The target is a PqqD family protein from an uncultured Fusobacterium species.

Target sequence: MRLKDDFILHNTGEEFIIIAIGEATKNFNGIIKLNNMGGEIVELLATDISEEDIIKAIVEKYEVEYETAKEDILNLLDSLRTAGVILD

Starting minibinder: MKKRRVELEIDGEGLLLSGYFREGDQEVNLYLVKNSNGGYVAYLYDPKEKDPSKRLRTFVAEDKEALKRLLRRIIRKYPFIREDLEPFLQ

The two are predicted to dock like this:
Amino acid sequence: MRLKDDFILHNTGEEFIIIAIGEATKNFNGIIKLNNMGGEIVELLATDISEEDIIKAIVEKYEVEYETAKEDILNLLDSLRTAGVILD
Amino acid sequence: MKKRRVELEIDGEGLLLSGYFREGDQEVNLYLVKNSNGGYVAYLYDPKEKDPSKRLRTFVAEDKEALKRLLRRIIRKYPFIREDLEPFLQ
């Protein structure tokens, strides 16, 4: 899975945002706002990556409990899929 | 209440403009957002910008007069979007 090419992640310094670019702007009305951890997860989506590898990267970096990280990550990915910004 | 460590919001509130504009070989995306504190934020994306770090730029305007000055500067670089920005210039 990865972020669609028509969407870009931007770190504003206070939060991360995802915006549509080009023609995708016609079909997506809004700005996705993410906190820092959400933005770091989406940075991993710059290239194809599996859900398992996302979870492993976050658990390793933050030394958090695996099942807690998995729950939060899967909820975020589901929200991004529903918003239509994920290419599987 | 369990606080989520990861937060996502799709925000359409305060969104004044969400546009993609083209003329010839030029193209830009421009987003204008009005914050709850009365200020404004603009996100400008120009894929033709030579410096990759300047392709997506964020601008902050503290009030409506600052926003008008910002928009006039954007129009000087991208004259083809003038008509689309006129409503915000009064």
């Amino acid at each position: 899975m990865r972020l669609k090419d028509d969407f870009i992640l931007h770190n504003t310094g206070e939060e991360f945002i995802i915006i549509a670019i080009g023609e995708a702007t016609k079909n997506f009305n809004g700005i996705i706002k993410l906190n820092n951890m959400g933005g770091e997860i989406v940075e991993l989506l710059a290239t194809d990556i599996s859900e398992e590898d996302i979870i492993k990267a976050i658990v390793e970096k933050y030394e958090v409990e695996y099942e807690t990280a998995k729950e939060d990550i899967l909820n975020l990915l589901d929200s991004l899929r529903t918003a239509g910004v994920i290419l599987d | 209440m369990k606080k989520r460590r990861v937060e996502l919001e799709i925000d359409g509130e305060g969104l004044l403009l969400s546009g993609y504009f083209r003329e010839g070989d030029q193209e830009v995306n421009l987003y204008l957002v009005k914050n709850s504190n009365g200020g404004y934020v603009a996100y400008l994306y120009d894929p033709k910008e030579k410096d990759p770090s300047k392709r997506l730029r964020t601008f902050v305007a503290e009030d409506k007069e600052a926003l008008k000055r910002l928009l006039r500067r954007i129009i000087r670089k991208y004259p083809f979007i003038r008509e689309d920005l006129e409503p915000f210039l009064q």

Every structure and binding effect described here is a computational prediction, not a measurement.

## Trial 1: Y20S/T58G

Problem: Does Y20S/T58G improve recognition of the target?

Solution: No, predicted recognition worsens sharply, so the starting design remains the baseline. Binder Tyr20 rests against target Gly22 and Glu23, while binder Thr58 hydrogen-bonds to target His10. Shrinking both plausibly removes these supports, but the variant cannot be placed reliably on the target.

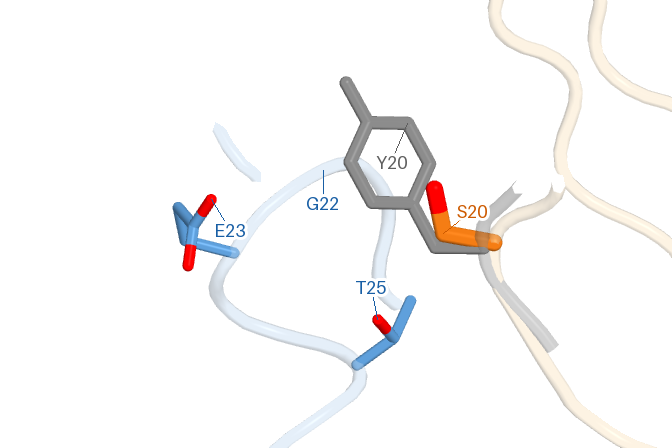
Y20S near target Gly22, Glu23 and Thr25, with the old side chain gray, the new one orange and target residues blue. In every panel, a dashed line is a polar contact in that particular model; some don't hold up in repeat predictions, and the text doesn't count them.

## Trial 2: V33L

Problem: If the V33L variant were made, would it lose grip on the target?

Solution: No, its predicted grip stays about the same, and the baseline stands. On the binder's third strand, valine only grazes target Ile31. The longer leucine makes fuller contact, apparently to little benefit.

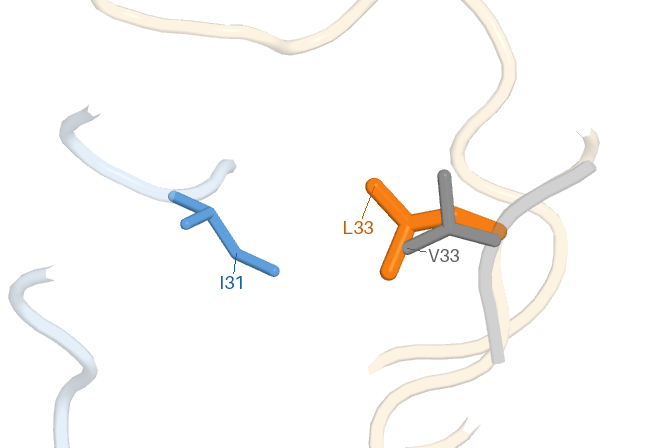
V33L beside target Ile31.

## Trial 3: K3W

Problem: Where does K3W stand relative to the baseline in binding?

Solution: Ahead in the predictions, so it becomes the baseline. Lys3, in the binder's opening loop, has no lasting partner. Tryptophan nestles among target Met37, Ile58, Tyr62, Val64, Ala69 and Asp72, a mostly hydrophobic patch that likely suits its broad ring. Binder Met1 also gains contact with target Lys61 and Tyr62, including a backbone hydrogen bond to Lys61.

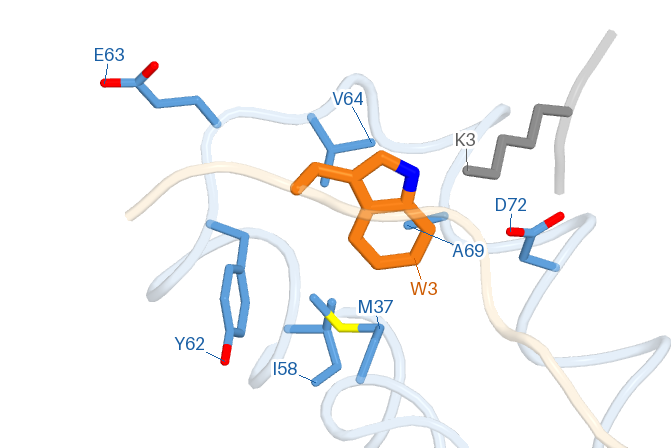
K3W among target Met37, Ile58, Tyr62 and Val64, with the old binder overlaid on the new pose.

## Trial 4: V6P/D11E

Problem: Is V6P/D11E worth pursuing for binding?

Solution: Yes, it is predicted to bind better, and both changes carry forward. In the binder's loop, Pro6 keeps valine's contacts with target Asp72 and Leu76 and trades Gly38 for Met37 and Ile41, though the backbone hydrogen bond to Asp72 goes. On the first strand, Glu11 retains the backbone bond to target Ile31 and adds a salt bridge to Lys33. Either change could be responsible.

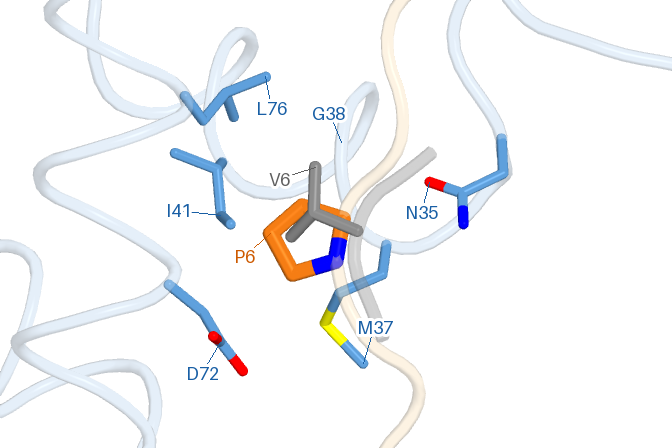
V6P among target Met37, Ile41, Asp72 and Leu76.

## Trial 5: Y20L/N29Y

Problem: Does Y20L/N29Y confer improved recognition?

Solution: No, modelled recognition is far worse, and the pair is dropped. Binder Leu20 loses tyrosine's hold on target Gly22 and Glu23. Binder Tyr29 touches target Thr25 but lacks asparagine's hydrogen bond to it. The salt bridge from binder Arg22 to target Glu23 also disappears, suggesting that the whole patch loosens.

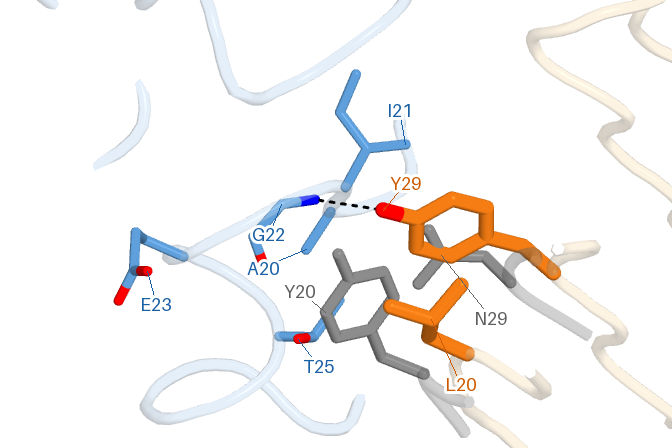
Y20L/N29Y near target Ile21, Gly22, Glu23 and Thr25.

## Trial 6: W3R/E11G

Problem: Would a W3R/E11G variant lose grip?

Solution: Yes, its grip is expected to loosen, so neither change stays. Binder Arg3 leaves the hydrophobic patch for target Thr68 and a salt bridge with Asp72, and binder Met1 loses its contacts. Binder Gly11 keeps its backbone bond but cannot form the salt bridge to target Lys33. This trial cannot separate the two effects.

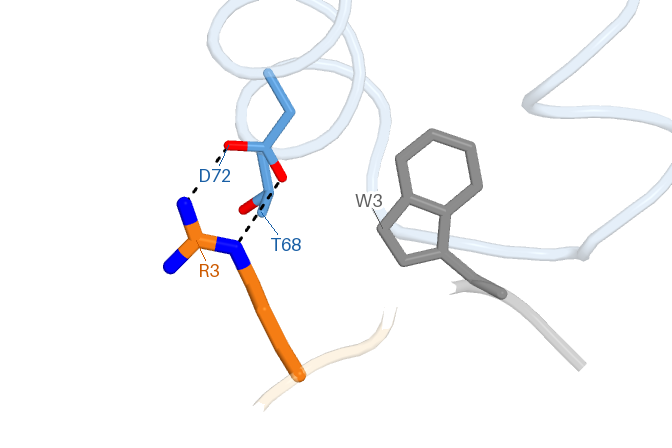
W3R near target Thr68 and Asp72, with the old binder overlaid on the new pose.

## Trial 7: L56S

Problem: How does L56S compare with the baseline in binding?

Solution: It is predicted to be ahead and becomes the new baseline. On the binder's fifth strand, leucine touches target Ile8, His10 and Ile19. Serine keeps only His10 but hydrogen-bonds to it, while binder Thr58 gains contact with target Thr12. A small polar partner may suit this histidine better.

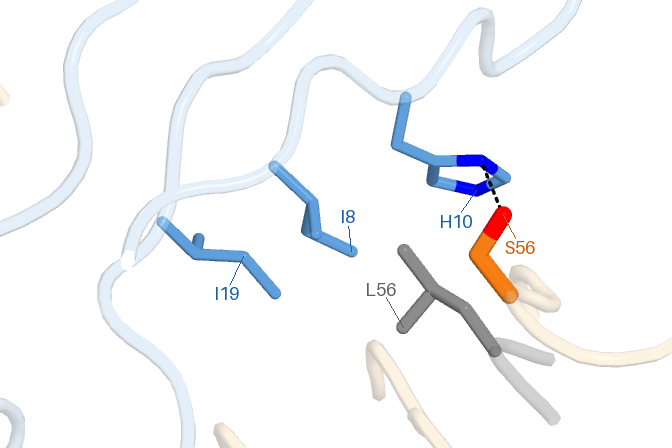
L56S beside target Ile8, His10 and Ile19.

## Trial 8: R4L/R5N

Problem: Is R4L/R5N worth taking further?

Solution: No, computed binding is worse, so both arginines stay in the binder's loop. Position 4 only brushes target Met37 either way. Binder Asn5 keeps the backbone bond to target Asn35 but loses arginine's contact with Asp72, perhaps sacrificing some charge attraction. Binder Ser56 also loses its hydrogen bond to target His10. Neither change can be blamed alone.

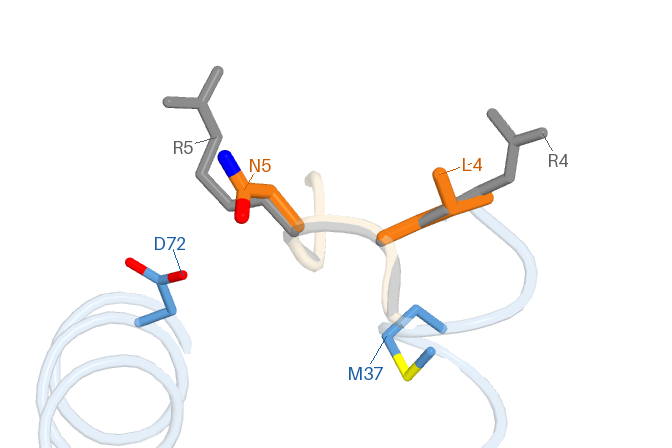
R4L/R5N near target Met37 and Asp72.

## Trial 9: P6D

Problem: Does P6D help the binder recognize the target?

Solution: No, predicted recognition falls steeply, and proline stays. Aspartate gives up target Met37, Ile41, Asp72 and Leu76 and merely skims Asn35. Binder Arg5 and Glu7 lose their hydrogen bonds to that asparagine, with Glu7 shifting to target Met37 and Gly38. A negative charge probably fits poorly on a greasy surface edged by another aspartate.

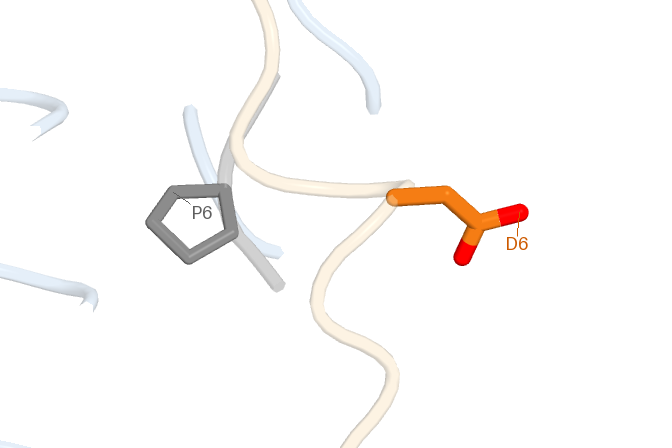
P6D, with the old binder overlaid on the new pose and no target residue near enough to draw.

## Trial 10: P6F

Problem: If P6F were made, would the binder's grip slip?

Solution: Yes, the modelled grip loosens, and the change is set aside. Phenylalanine keeps proline's partners and adds target Gly38 and Ile73, yet binder Met1 and Glu7 each lose a backbone hydrogen bond. The bulky ring may distort a loop that proline holds in shape.

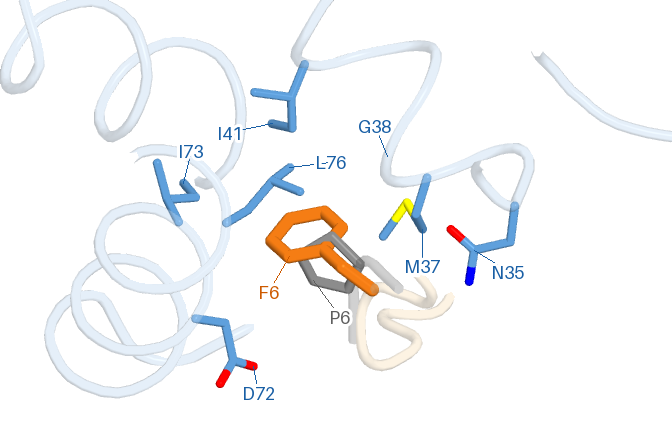
P6F among target Met37, Gly38, Ile41, Ile73 and Leu76.

## Trial 11: L15A

Problem: Where does L15A stand against the baseline?

Solution: Far behind in predicted binding, so leucine stays. Leu15 reaches from a binder loop to target Ile31, whereas alanine makes no persistent contact. Its methyl group is probably too short to cover that hydrophobic side chain.

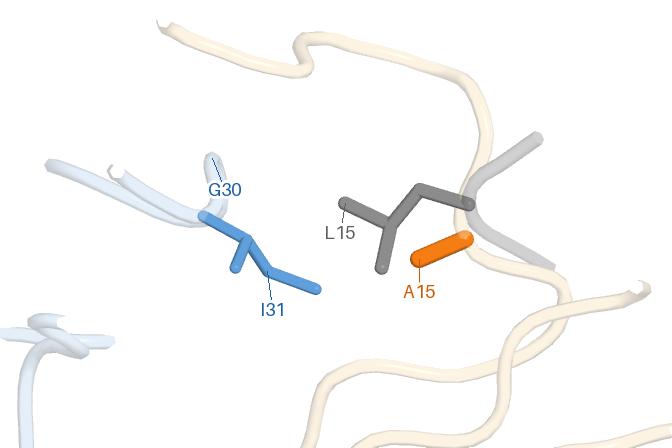
L15A near target Gly30 and Ile31.

## Trial 12: G19T

Problem: Is G19T worth pursuing for binding?

Solution: No, it is predicted to bind far worse and is discarded. On the binder's second strand, either residue only grazes target Thr25, so direct contacts explain little. Elsewhere, binder Tyr20 and Thr58 lose target Thr25 and Thr12 respectively, and binder Ser56 loses its hydrogen bond. A branched side chain may disturb the sheet.

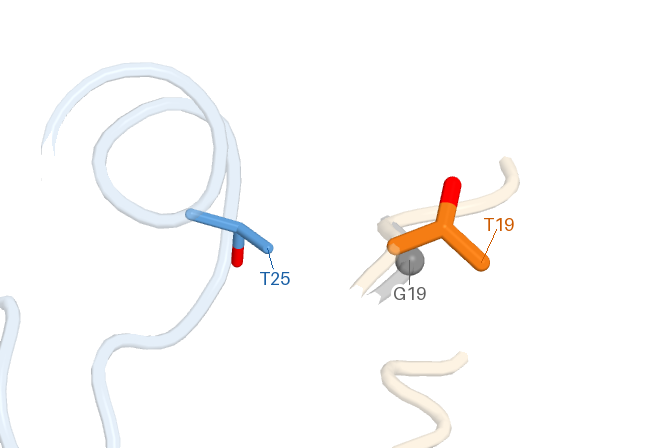
G19T near target Thr25.

## Trial 13: Y20T

Problem: Does Y20T confer improved recognition?

Solution: No, computed recognition worsens greatly, and tyrosine stays. Its ring spans target Gly22, Glu23 and Thr25, while threonine reaches only Gly22, albeit with a hydrogen bond. Binder Asn29 also loses its hydrogen bonds to target Gly22 and Thr25, suggesting that the ring steadies its neighbors too.

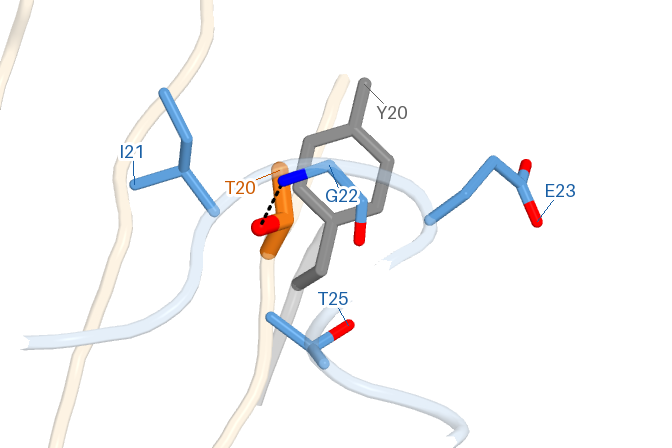
Y20T beside target Ile21, Gly22, Glu23 and Thr25.

## Trial 14: E9D

Problem: Would an E9D variant lose its hold on the target?

Solution: Yes, its hold is expected to weaken, so glutamate remains. Both residues pair the binder's first strand with the backbone of target Lys33. Binder Ser56 loses its hydrogen bond to target His10, but the local contacts offer no explanation.

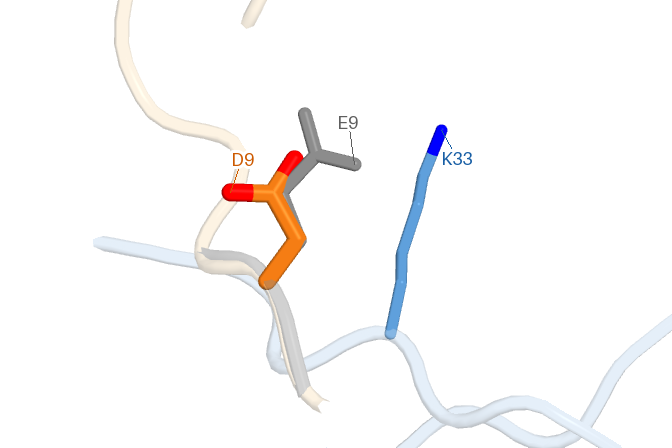
E9D beside target Lys33.

## Trial 15: Y43K

Problem: Where does Y43K land relative to the baseline?

Solution: Far behind in modelled binding, and it is dropped. On the binder's fourth strand, Tyr43 lies against target Thr12, Ile17 and Ile31. Lysine finds no stable partner, probably because a flexible, charged chain replaces a ring poorly beside isoleucines. Binder Tyr20 also loses target Gly22 and Glu23.

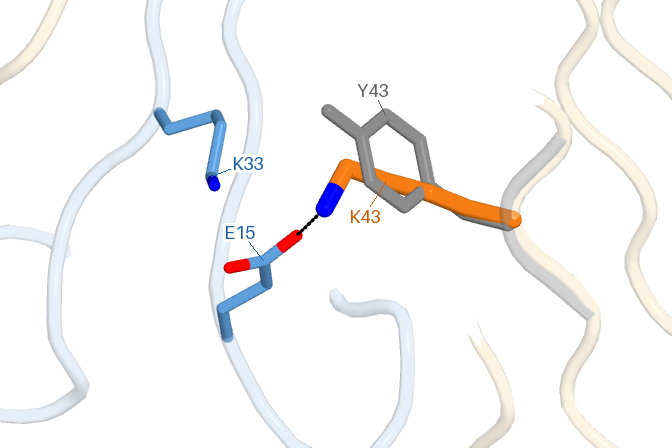
Y43K with target Glu15 and Lys33, the old binder overlaid on the new pose.

## Trial 16: K2L/L8K

Problem: Is K2L/L8K worth adopting?

Solution: Not for binding, which is predicted to be about unchanged, so the baseline stands. Binder position 2 only brushes target Met37 and Tyr62 either way. On the first strand, Lys8 keeps leucine's contacts with target Ile32, Leu34, Ser79 and Leu80, losing Leu76 but hydrogen-bonding to Ser79. Lysine's carbon chain may stand in for leucine.

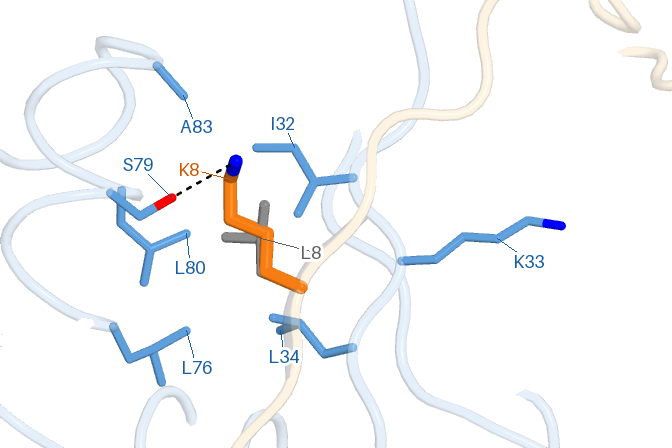
L8K among target Ile32, Leu34, Leu76, Ser79 and Leu80.

## Trial 17: Y31L

Problem: Does Y31L improve recognition of the target?

Solution: No, predicted recognition is much worse, and tyrosine is kept. On the binder's third strand, Tyr31 touches target Ile19 and Ile31 and hydrogen-bonds to the backbone of Ala20. Leucine retains only Ile19, likely for want of reach and a hydroxyl. Binder Leu15 loses target Ile31 as well.

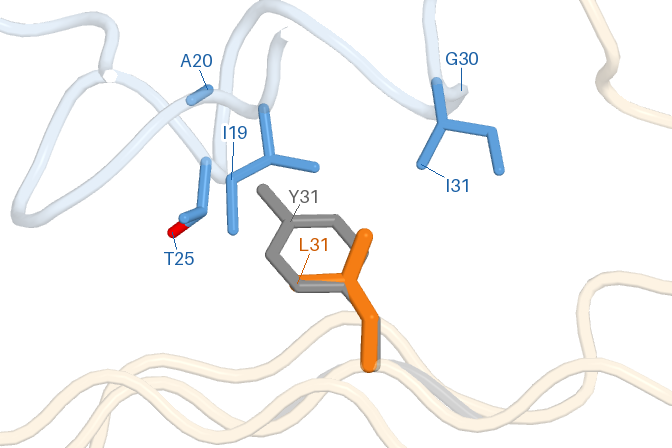
Y31L near target Ile19, Ala20 and Ile31.

## Trial 18: W3R

Problem: If W3R were made alone, would the binder lose grip?

Solution: Yes, its computed grip loosens, so tryptophan stays. Arginine again touches target Thr68 and pairs with Asp72, while binder Met1 lets go of target Lys61 and Tyr62. The salt bridge apparently cannot make up for vacating the hydrophobic patch.

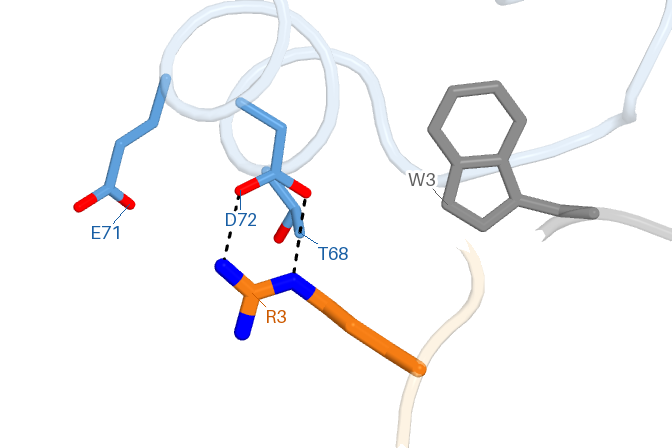
W3R near target Thr68, Glu71 and Asp72, with the old binder overlaid on the new pose.

## What the target wants

The best design overall comes from trial 7. It carries K3W/V6P/D11E/L56S and is predicted to bind far better than the start, with a confidently modelled interface.

Final sequence: MKWRRPELEIEGEGLLLSGYFREGDQEVNLYLVKNSNGGYVAYLYDPKEKDPSKRSRTFVAEDKEALKRLLRRIIRKYPFIREDLEPFLQ

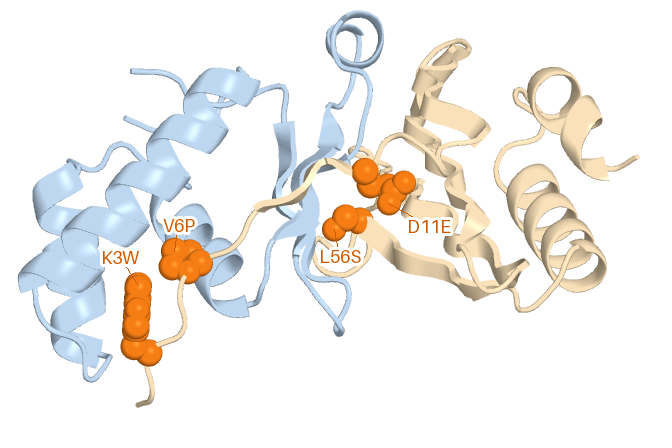
The final complex, with the target pale blue, the binder pale orange and the K3W/V6P/D11E/L56S side chains as orange spheres.

In the binder's opening loop, the predictions favor tryptophan at position 3, filling the hydrophobic patch around target Met37 and Tyr62, and compact proline at 6 over aspartate or phenylalanine. Binder positions 7, 9 and 11 pair with the backbone of target Asn35, Lys33 and Ile31. Glutamate beats aspartate at 9 and supplies a salt bridge at 11, though its benefit there is never tested alone. Position 8 seems to need a carbon-rich side chain and may tolerate a charged tip.

Across the binder's sheet, the predictions favor tyrosines at 20, 31 and 43, glycine at 19 and a small hydrogen-bonding serine at 56, with leucine at loop position 15 covering target Ile31. They argue against trimming those tyrosines or that leucine, putting charges at 3, 6 or 43, and replacing the arginines at 4 and 5 together. Extra contact is not enough by itself: a new side chain seems to do best when it suits its patch and leaves its neighbors' hydrogen bonds intact.